# Side-chain replacements in a nanobody against a bacterial N-acetyltransferase

The target was bacterial UDP-4-amino-4,6-dideoxy-N-acetyl-beta-L-altrosamine N-acetyltransferase.

Target sequence: MPRREDCRLRPVAEDDLELVLNWRNSERIRRNMYGDHIISMEEHKAWFNRLKDDSSAVYLLFEVCQTPVGMVYFTDIDRKNSKCFWGFYLGEDNLPRGTGTILGVSGMEYAFEILQIRKLCGEAFQFNSASVKFFQKLGFAREGHFVRHVLKEGVYEDVISFALFKDCWQDRRNELERTAFHV

Starting nanobody, numbered sequentially along the chain: QVQLVETGGGLVQPGGSLRLSCTASGFTFSDYFMNWVRQAPGKGLEWLSLILMQNQITSYADSVKGRFTISRDNAKNTLYLQMNSLQPDDTAVYFCARSPFIKIYRKLESLDHWGQGTQVTVSS

The predicted pose of the binder on its target:
């Protein structure tokens, strides 16, 4: 069971690019992303270079005992309306049970306490039952259902949109932390 | 060797303003999150503010939000804190500190190098 003192978030660095690319191209992760194709290292490096100057996005590695085990990222950061989108995934499938909950709860803390946004938005394919249930477990409310919205493996898939407001998160904050770390 | 040097502290009347600077050397400044922390007399450390590396994304403790503004100039290896509407309970030693990562629930434990601090005194 990961402990608070063992968990940290840090920016993706150039030395992480191969690891992150391998995670992103794995079937387990790629099948739940909007893009279908295998990302080349050239595309990945171009993305990383653009990220350096992009004030609307933050990509973080989630580490347990200084070992990268997943990603959390915030996109479309809108300072005028104090909102953004987020996403996260575990890079490996052999991690201790509860690691995903710790990642999700840590990402929410980052969004509301570090980025200090008002509204945290997420999207998931309807077929991704685990993510849909996880958003609801974390206290997100459905805001939309986009019918046949994204082409995925030859099929136009439905997308569910979710949001969580800072004040609703504040009411649940201590419970979420206790759930993540069993304290 | 990593060095962080704060300047700009001093005595100011309630309602006044100060601008703190922190000059960095001995490391690649743009690779690190930068932070301001203060310690009031007889109190523990209080994290105040964070600024990300190149995205200029900023974060503030509730106690200073709206009154303090963090900024950085990576070309000059310098971190700033503009402090407005100062009150007597803002009296403290102010430190700049760097972090390579964030421990969400242990923000102060993320800070691996600190400056010597600069005294800010708000008094009539």
């Amino acid at each position: 069971m990961p402990r608070r003192e063992d968990c940290r978030l840090r920016p993706v660095a150039e030395d992480d690019l191969e690891l992150v690319l391998n995670w992103r191209n794995s079937e387990r992760i790629r099948r739940n992303m909007y893009g279908d194709h295998i990302i080349s290292m050239e595309e990945h490096k171009a993305w990383f270079n653009r990220l350096k100057d992009d004030s609307s996005a933050v990509y973080l590695l989630f580490e347990v005992c200084q070992t990268p085990v997943g990603m959390v990222y915030f996109t479309d950061i809108d300072r005028k309306n104090s909102k953004c989108f987020w996403g996260f995934y575990l890079g490996e499938d052999n991690l201790p049970r509860g690691t995903g909950t710790i990642l999700g709860v840590s990402g929410m803390e980052y969004a509301f306490e570090i980025l200090q946004i008002r509204k945290l938005c997420g999207e998931a394919f309807q077929f991704n039952s685990a993510s849909v249930k996880f958003f609801q477990k974390l206290g997100f409310a459905r805001e939309g259902h986009f019918v046949r919205h994204v082409l995925k493996e030859g099929v136009y898939e439905d997308v569910i949109s979710f949001a969580l407001f800072k004040d609703c998160w504040q009411d649940r904050r201590n419970e979420l932390e206790r759930t993540a770390f069993h304290v | 060797q990593v060095q962080l040097v704060e300047t700009g502290g001093g005595l100011v009347q309630p309602g006044g303003s100060l601008r703190l600077s922190c000059t960095a050397s001995g490391f690649t400044f743009s690779d690190y999150f930068m932070n301001w922390v203060r310690q009031a007399p007889g109190k523990g450390l209080e994290w105040l503010s964070l600024i990300l590396m190149q995205n200029q994304i900023t974060s503030y403790a509730d106690s200073v939000k709206g009154r303090f503004t963090i900024s950085r100039d990576n070309a000059k290896n310098t971190l700033y804190l503009q402090m407005n509407s100062l009150q007597p309970d803002d009296t403290a030693v102010y430190f700049c500190a760097r972090s390579p990562f964030i421990k969400i629930y242990r923000k102060l434990e993320s800070l691996d190098h600190w400056g010597q601090g600069t005294q800010v005194t708000v008094s009539s």

All structures and changes in binding were predicted by computer, and none was measured in the laboratory.

## Trial 1: Tyr105 to Ile

Incorporating Tyr105 to Ile in the binder's CDR3 loop was predicted to reduce affinity greatly. The tyrosine had rested against target Arg4, Glu109, Glu177 and Phe181, whereas the variant could not be placed confidently on the target. A short, branched hydrocarbon probably suited these mostly charged neighbours poorly. The starting design remained the incumbent, the best design so far.

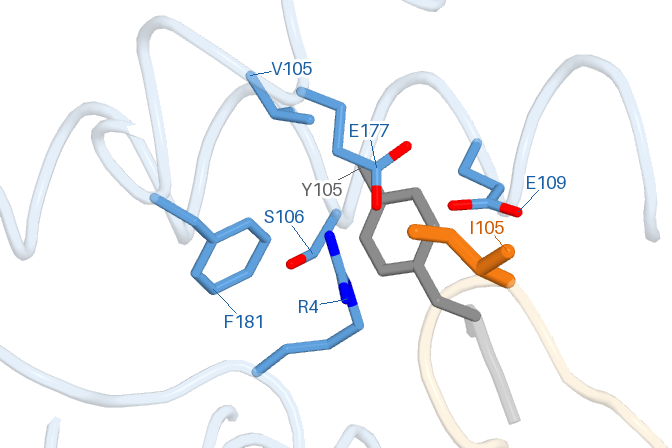
Tyr105 to Ile, with the old side chain gray, the new one orange and target residues, including Arg4, Glu109, Glu177 and Phe181, blue. In every panel, a dashed line is a polar contact in that particular model; the text goes by what most predictions agree on, which may be fewer bonds.

## Trial 2: Asn55 to Trp

For the CDR2 variant Asn55 to Trp, predicted affinity was similar to the incumbent's. The asparagine had touched target Ser55 and hydrogen-bonded to the backbone of target Ala57. Tryptophan found no consistent partner, although binder Ile104 gained contact with target Ser106. The asparagine's contacts therefore seemed dispensable, but the replacement was not kept.

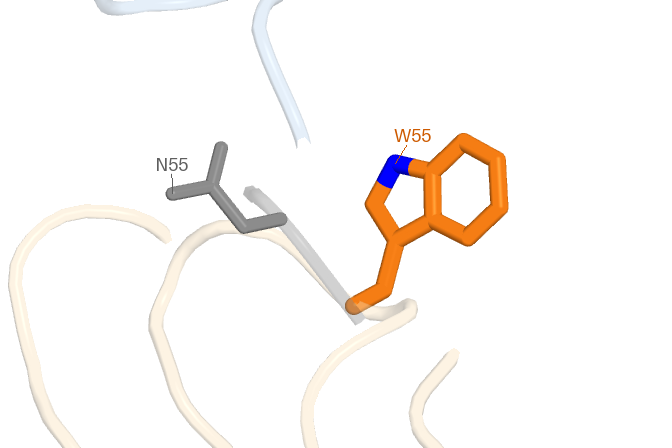
Asn55 to Trp, with the old binder laid onto the new pose and no target residue near enough to draw.

## Trial 3: Tyr105 to His

Once Tyr105 to His was introduced, the modelled interaction persisted at about the same strength. Histidine gave up the packing against target Glu177 and Phe181 but hydrogen-bonded to target Arg4 and Glu109. Binder Asn55 also met target Asp54, and binder Ile104 met target Glu113. Polar bonds, which isoleucine could not make, may have offset the smaller ring. The incumbent stood.

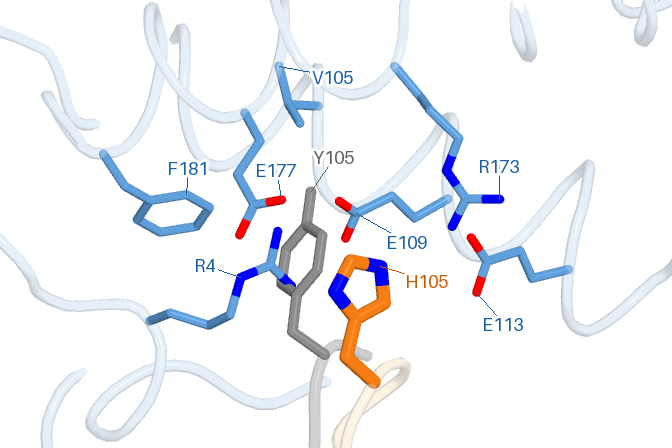
Tyr105 to His among target Arg4, Glu109, Glu113, Glu177 and Phe181.

## Trial 4: Lys103 to Tyr

This trial modelled Lys103 to Tyr in CDR3, which appeared to leave binding essentially unaffected. A hydrogen bond to the backbone of target Glu5 gave way to packing against target Arg8, and binder Ile104 reached target Ser106. The exchange was apparently an even one, and the binder kept Lys103.

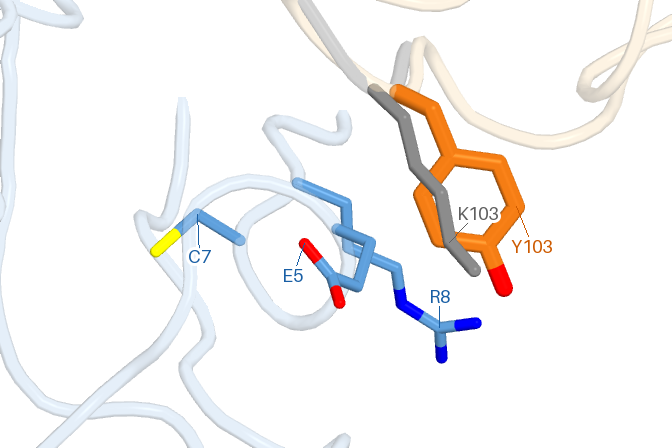
Lys103 to Tyr beside target Glu5, Cys7 and Arg8.

## Trial 5: Tyr105 to Arg

Tyr105 to Arg was instructive because it improved predicted binding. In place of the ring's packing, arginine formed salt bridges with target Glu109, Glu113 and Glu177, while binder Ile104 gained contact with target Glu113. The new positive charge lay close to target Arg4 and Arg173, but attraction to the acidic cluster presumably outweighed that repulsion. This variant became the incumbent.

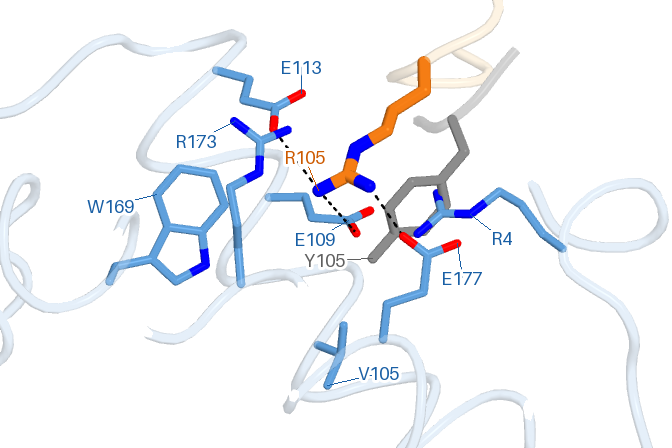
Tyr105 to Arg among target Arg4, Glu109, Glu113, Arg173 and Glu177.

## Trial 6: Ile104 to Glu

Incorporating Ile104 to Glu in CDR3 reduced computed affinity sharply. Isoleucine had lain against Glu109, Tyr110, Glu113 and Ile114 on a target helix, and with glutamate no reliable complex emerged. A carboxylate there would probably be costly to shield from water and would also face the target's own glutamates. The replacement was discarded.

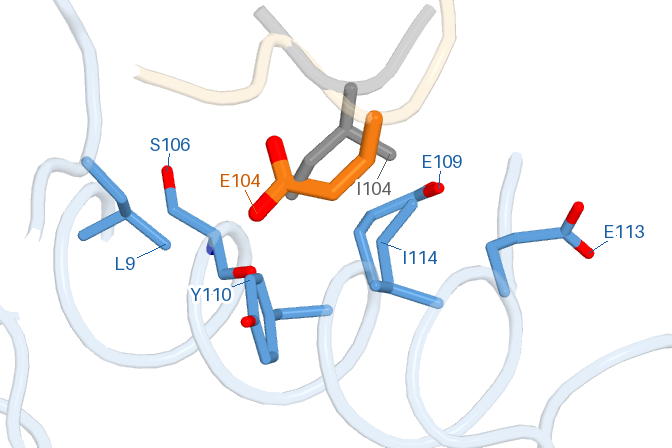
Ile104 to Glu near target Leu9, Glu109, Tyr110, Glu113 and Ile114.

## Trial 7: Arg106 to His

The CDR3 variant Arg106 to His had lower predicted affinity than the incumbent. Arginine had only grazed target Glu5, and histidine merely brushed target Arg4, so direct contacts did not explain the decline. Weaker long-range attraction to the acidic surface was one possibility. Binder Arg106 was retained.

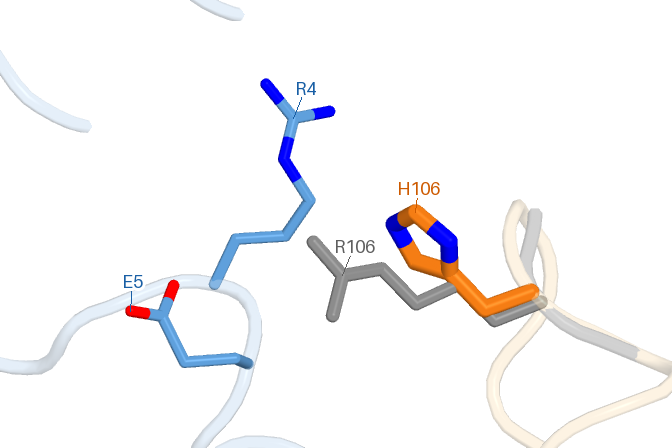
Arg106 to His beside target Arg4 and Glu5.

## Trial 8: Ile104 to Lys

Once Ile104 to Lys was introduced, the predicted interaction weakened severely. Where isoleucine had fitted against target Glu109, Tyr110, Glu113 and Ile114, lysine left the binder's placement uncertain. Since both charges had fared badly, the position seemed to need hydrophobic surface despite the nearby glutamates. The incumbent was unchanged.

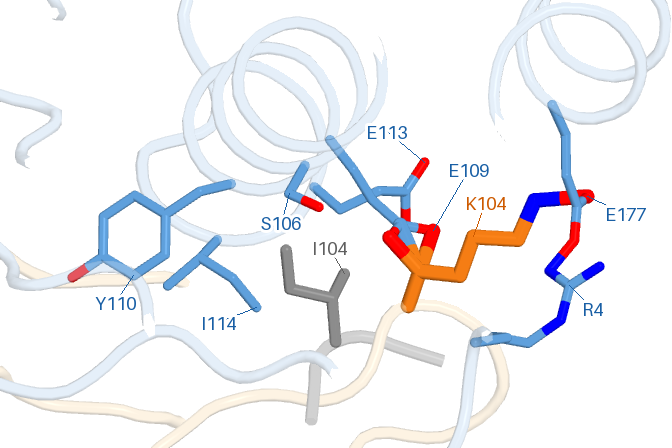
Ile104 to Lys near target Arg4, Glu109, Tyr110, Glu113 and Ile114.

## Trial 9: Phe101 to Leu

The replacement modelled here was Phe101 to Leu in CDR3, and it appeared to impair binding greatly. The ring had lain against Arg8 and Arg10 on a target strand, and the variant gave no trustworthy bound arrangement. Arginines often stack on flat aromatic faces, which may be why an equally nonpolar leucine could not substitute. Binder Phe101 stayed.

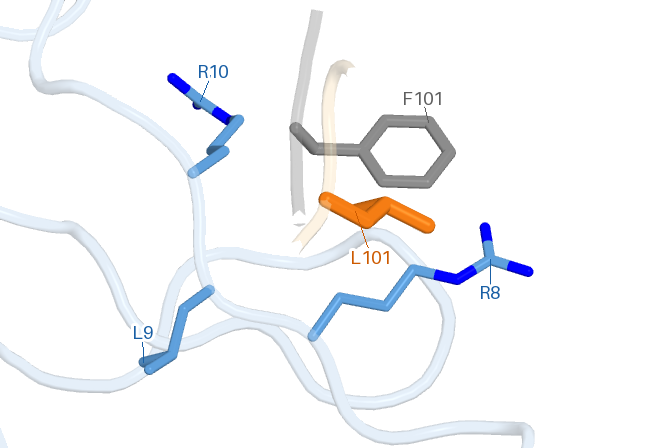
Phe101 to Leu beside target Arg8, Leu9 and Arg10.

## Trial 10: Leu52 to Phe

Leu52 to Phe in CDR2 merited attention because it improved computed binding. Leucine had reached only target Val58, whereas phenylalanine also met target Tyr110 and Ile114, probably covering this hydrophobic patch more fully.

Contacts in CDR3 shifted as well. Binder Arg105 gained packing against target Arg4, binder Phe101 lost target Arg10, and binder Ile102 and Lys103 lost their hydrogen bonds to the backbones of target Leu9 and Glu5, respectively. The variant, carrying Phe52 and Arg105, became the incumbent.

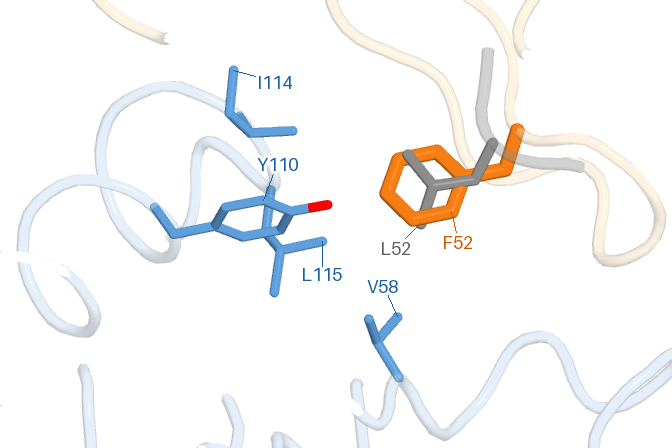
Leu52 to Phe among target Val58, Tyr110, Ile114 and Leu115.

## Trial 11: Arg105 to Asn

Incorporating Arg105 to Asn was predicted to lower affinity greatly. The salt bridges to target Glu109 and Glu177 disappeared, and asparagine made only glancing contact with target Arg4, Glu109 and Arg173. A new contact between binder Lys107 and target Ile114 did not compensate. Polarity without reach or charge seemed insufficient, and the binder kept Arg105.

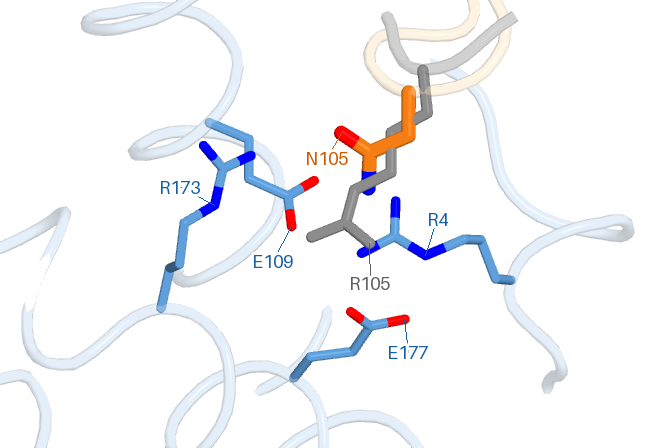
Arg105 to Asn among target Arg4, Glu109, Arg173 and Glu177.

## Trial 12: Ser59 to Arg

For the CDR2 variant Ser59 to Arg, expected affinity was far below the incumbent's. Serine had sat against target Ile114 and hydrogen-bonded to target Gln116 and to the backbone of target Glu113 and Ile114. With arginine, no well-defined complex was obtained, plausibly because so close an approach left no room for a long side chain. The incumbent stood.

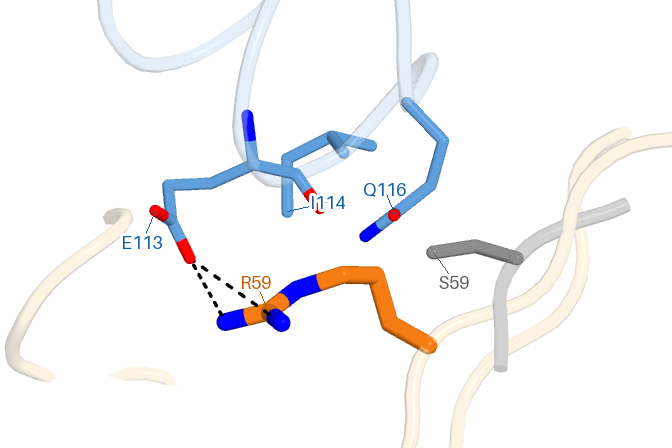
Ser59 to Arg beside target Glu113, Ile114 and Gln116.

## Trial 13: Ile104 to Leu

Once Ile104 to Leu was introduced, the modelled interaction weakened. Leucine kept contact with target Glu109, Tyr110 and Ile114, lost target Glu113, and added target Leu9 and Ser106. Binder Ile102 regained its backbone bond to target Leu9 and touched target Tyr110. Binder Arg105 moved its packing from target Arg4 to Glu109, and binder Asn55 lost its bond to target Ala57. These mixed changes offered no clear explanation, and the replacement was dropped.

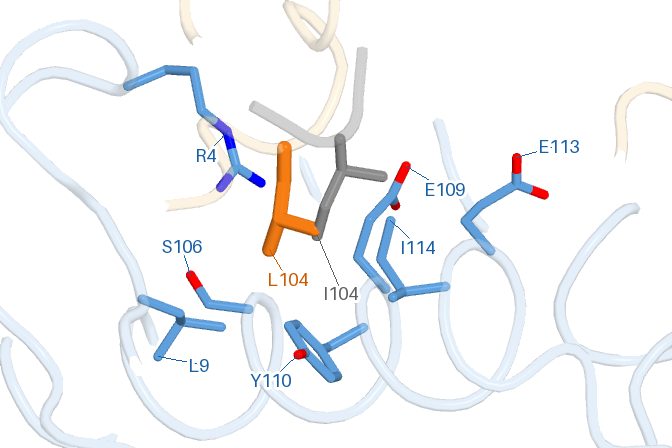
Ile104 to Leu near target Leu9, Ser106, Glu109, Tyr110 and Ile114.

## Trial 14: Ile104 to Tyr

This trial modelled Ile104 to Tyr, which appeared to enhance binding. Of isoleucine's partners, tyrosine kept only target Glu109, and it now also lay against target Arg4, Cys7, Val105, Ser106, Glu177 and Phe181. It hydrogen-bonded to target Glu177 and paired its backbone with that of target Cys7. A large ring with a polar tip probably suited this partly nonpolar, partly charged site.

Binder Ile102 picked up target Tyr110 and its backbone bond to target Leu9, and binder Phe101 recovered target Arg10. Binder Arg105 drew away from the like charge of target Arg4, while binder Asn55 lost its bond to target Ala57. The variant became the incumbent.

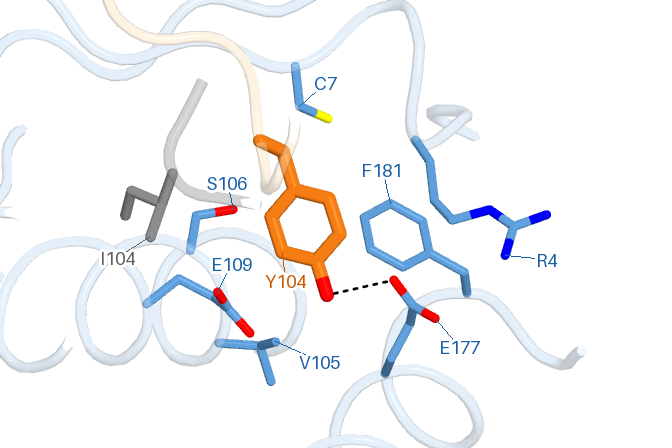
Ile104 to Tyr, with the old binder laid onto the new pose, among target Arg4, Cys7, Val105, Glu109, Glu177 and Phe181.

## Trial 15: Tyr104 to Asn

Tyr104 to Asn was instructive because it greatly impaired predicted binding. Tyrosine had packed broadly and bonded to target Cys7 and Glu177, but the asparagine variant settled into no convincing position. Hydrogen-bonding capacity apparently could not stand in for the ring's nonpolar bulk. Binder Tyr104 was retained.

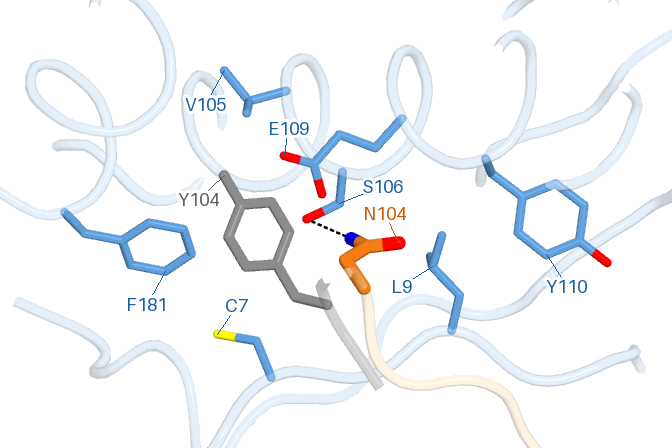
Tyr104 to Asn near target Cys7, Leu9, Val105, Glu109, Tyr110 and Phe181.

## The resulting design

The best design combined Leu52 to Phe, Ile104 to Tyr and Tyr105 to Arg. Its predicted binding was far better than the starting design's, and its interface was modelled with confidence.

Final sequence: QVQLVETGGGLVQPGGSLRLSCTASGFTFSDYFMNWVRQAPGKGLEWLSLIFMQNQITSYADSVKGRFTISRDNAKNTLYLQMNSLQPDDTAVYFCARSPFIKYRRKLESLDHWGQGTQVTVSS

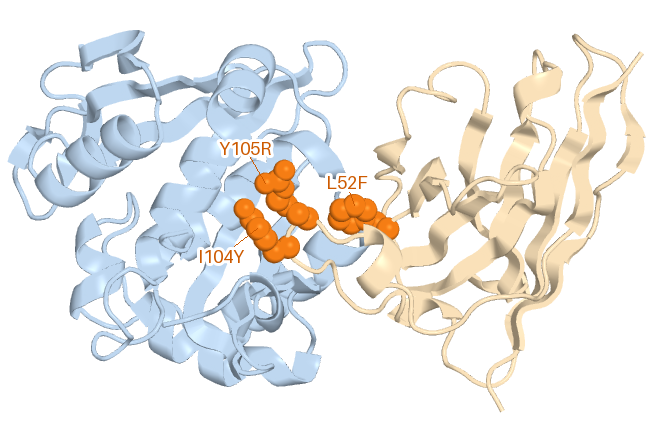
The whole final complex, with the target pale blue, the binder pale orange and the side chains of binder Phe52, Tyr104 and Arg105 as orange spheres.

## What the target wanted from a binder

In CDR3, the predictions favored an aromatic ring at position 101 against target Arg8 and Arg10, a tyrosine at 104 reaching target Glu177 and Phe181, and a long, positive side chain at 105 pairing with target Glu109 and Glu177. Backbone bonds from binder positions 102 and 104 to the target strand accompanied these contacts, and arginine was preferred to histidine at binder position 106.

In CDR2, they favored phenylalanine at position 52 on the hydrophobic patch of target Val58, Tyr110, Ile114 and Leu115, and a small, hydrogen-bonding serine at binder position 59. Binder positions 55 and 103 each tolerated an aromatic replacement without benefit.

The binder residues to avoid, according to the predictions, were leucine at 101, charged or small polar side chains at 104 (and, less severely, leucine), isoleucine or asparagine at 105, and a bulky arginine at 59.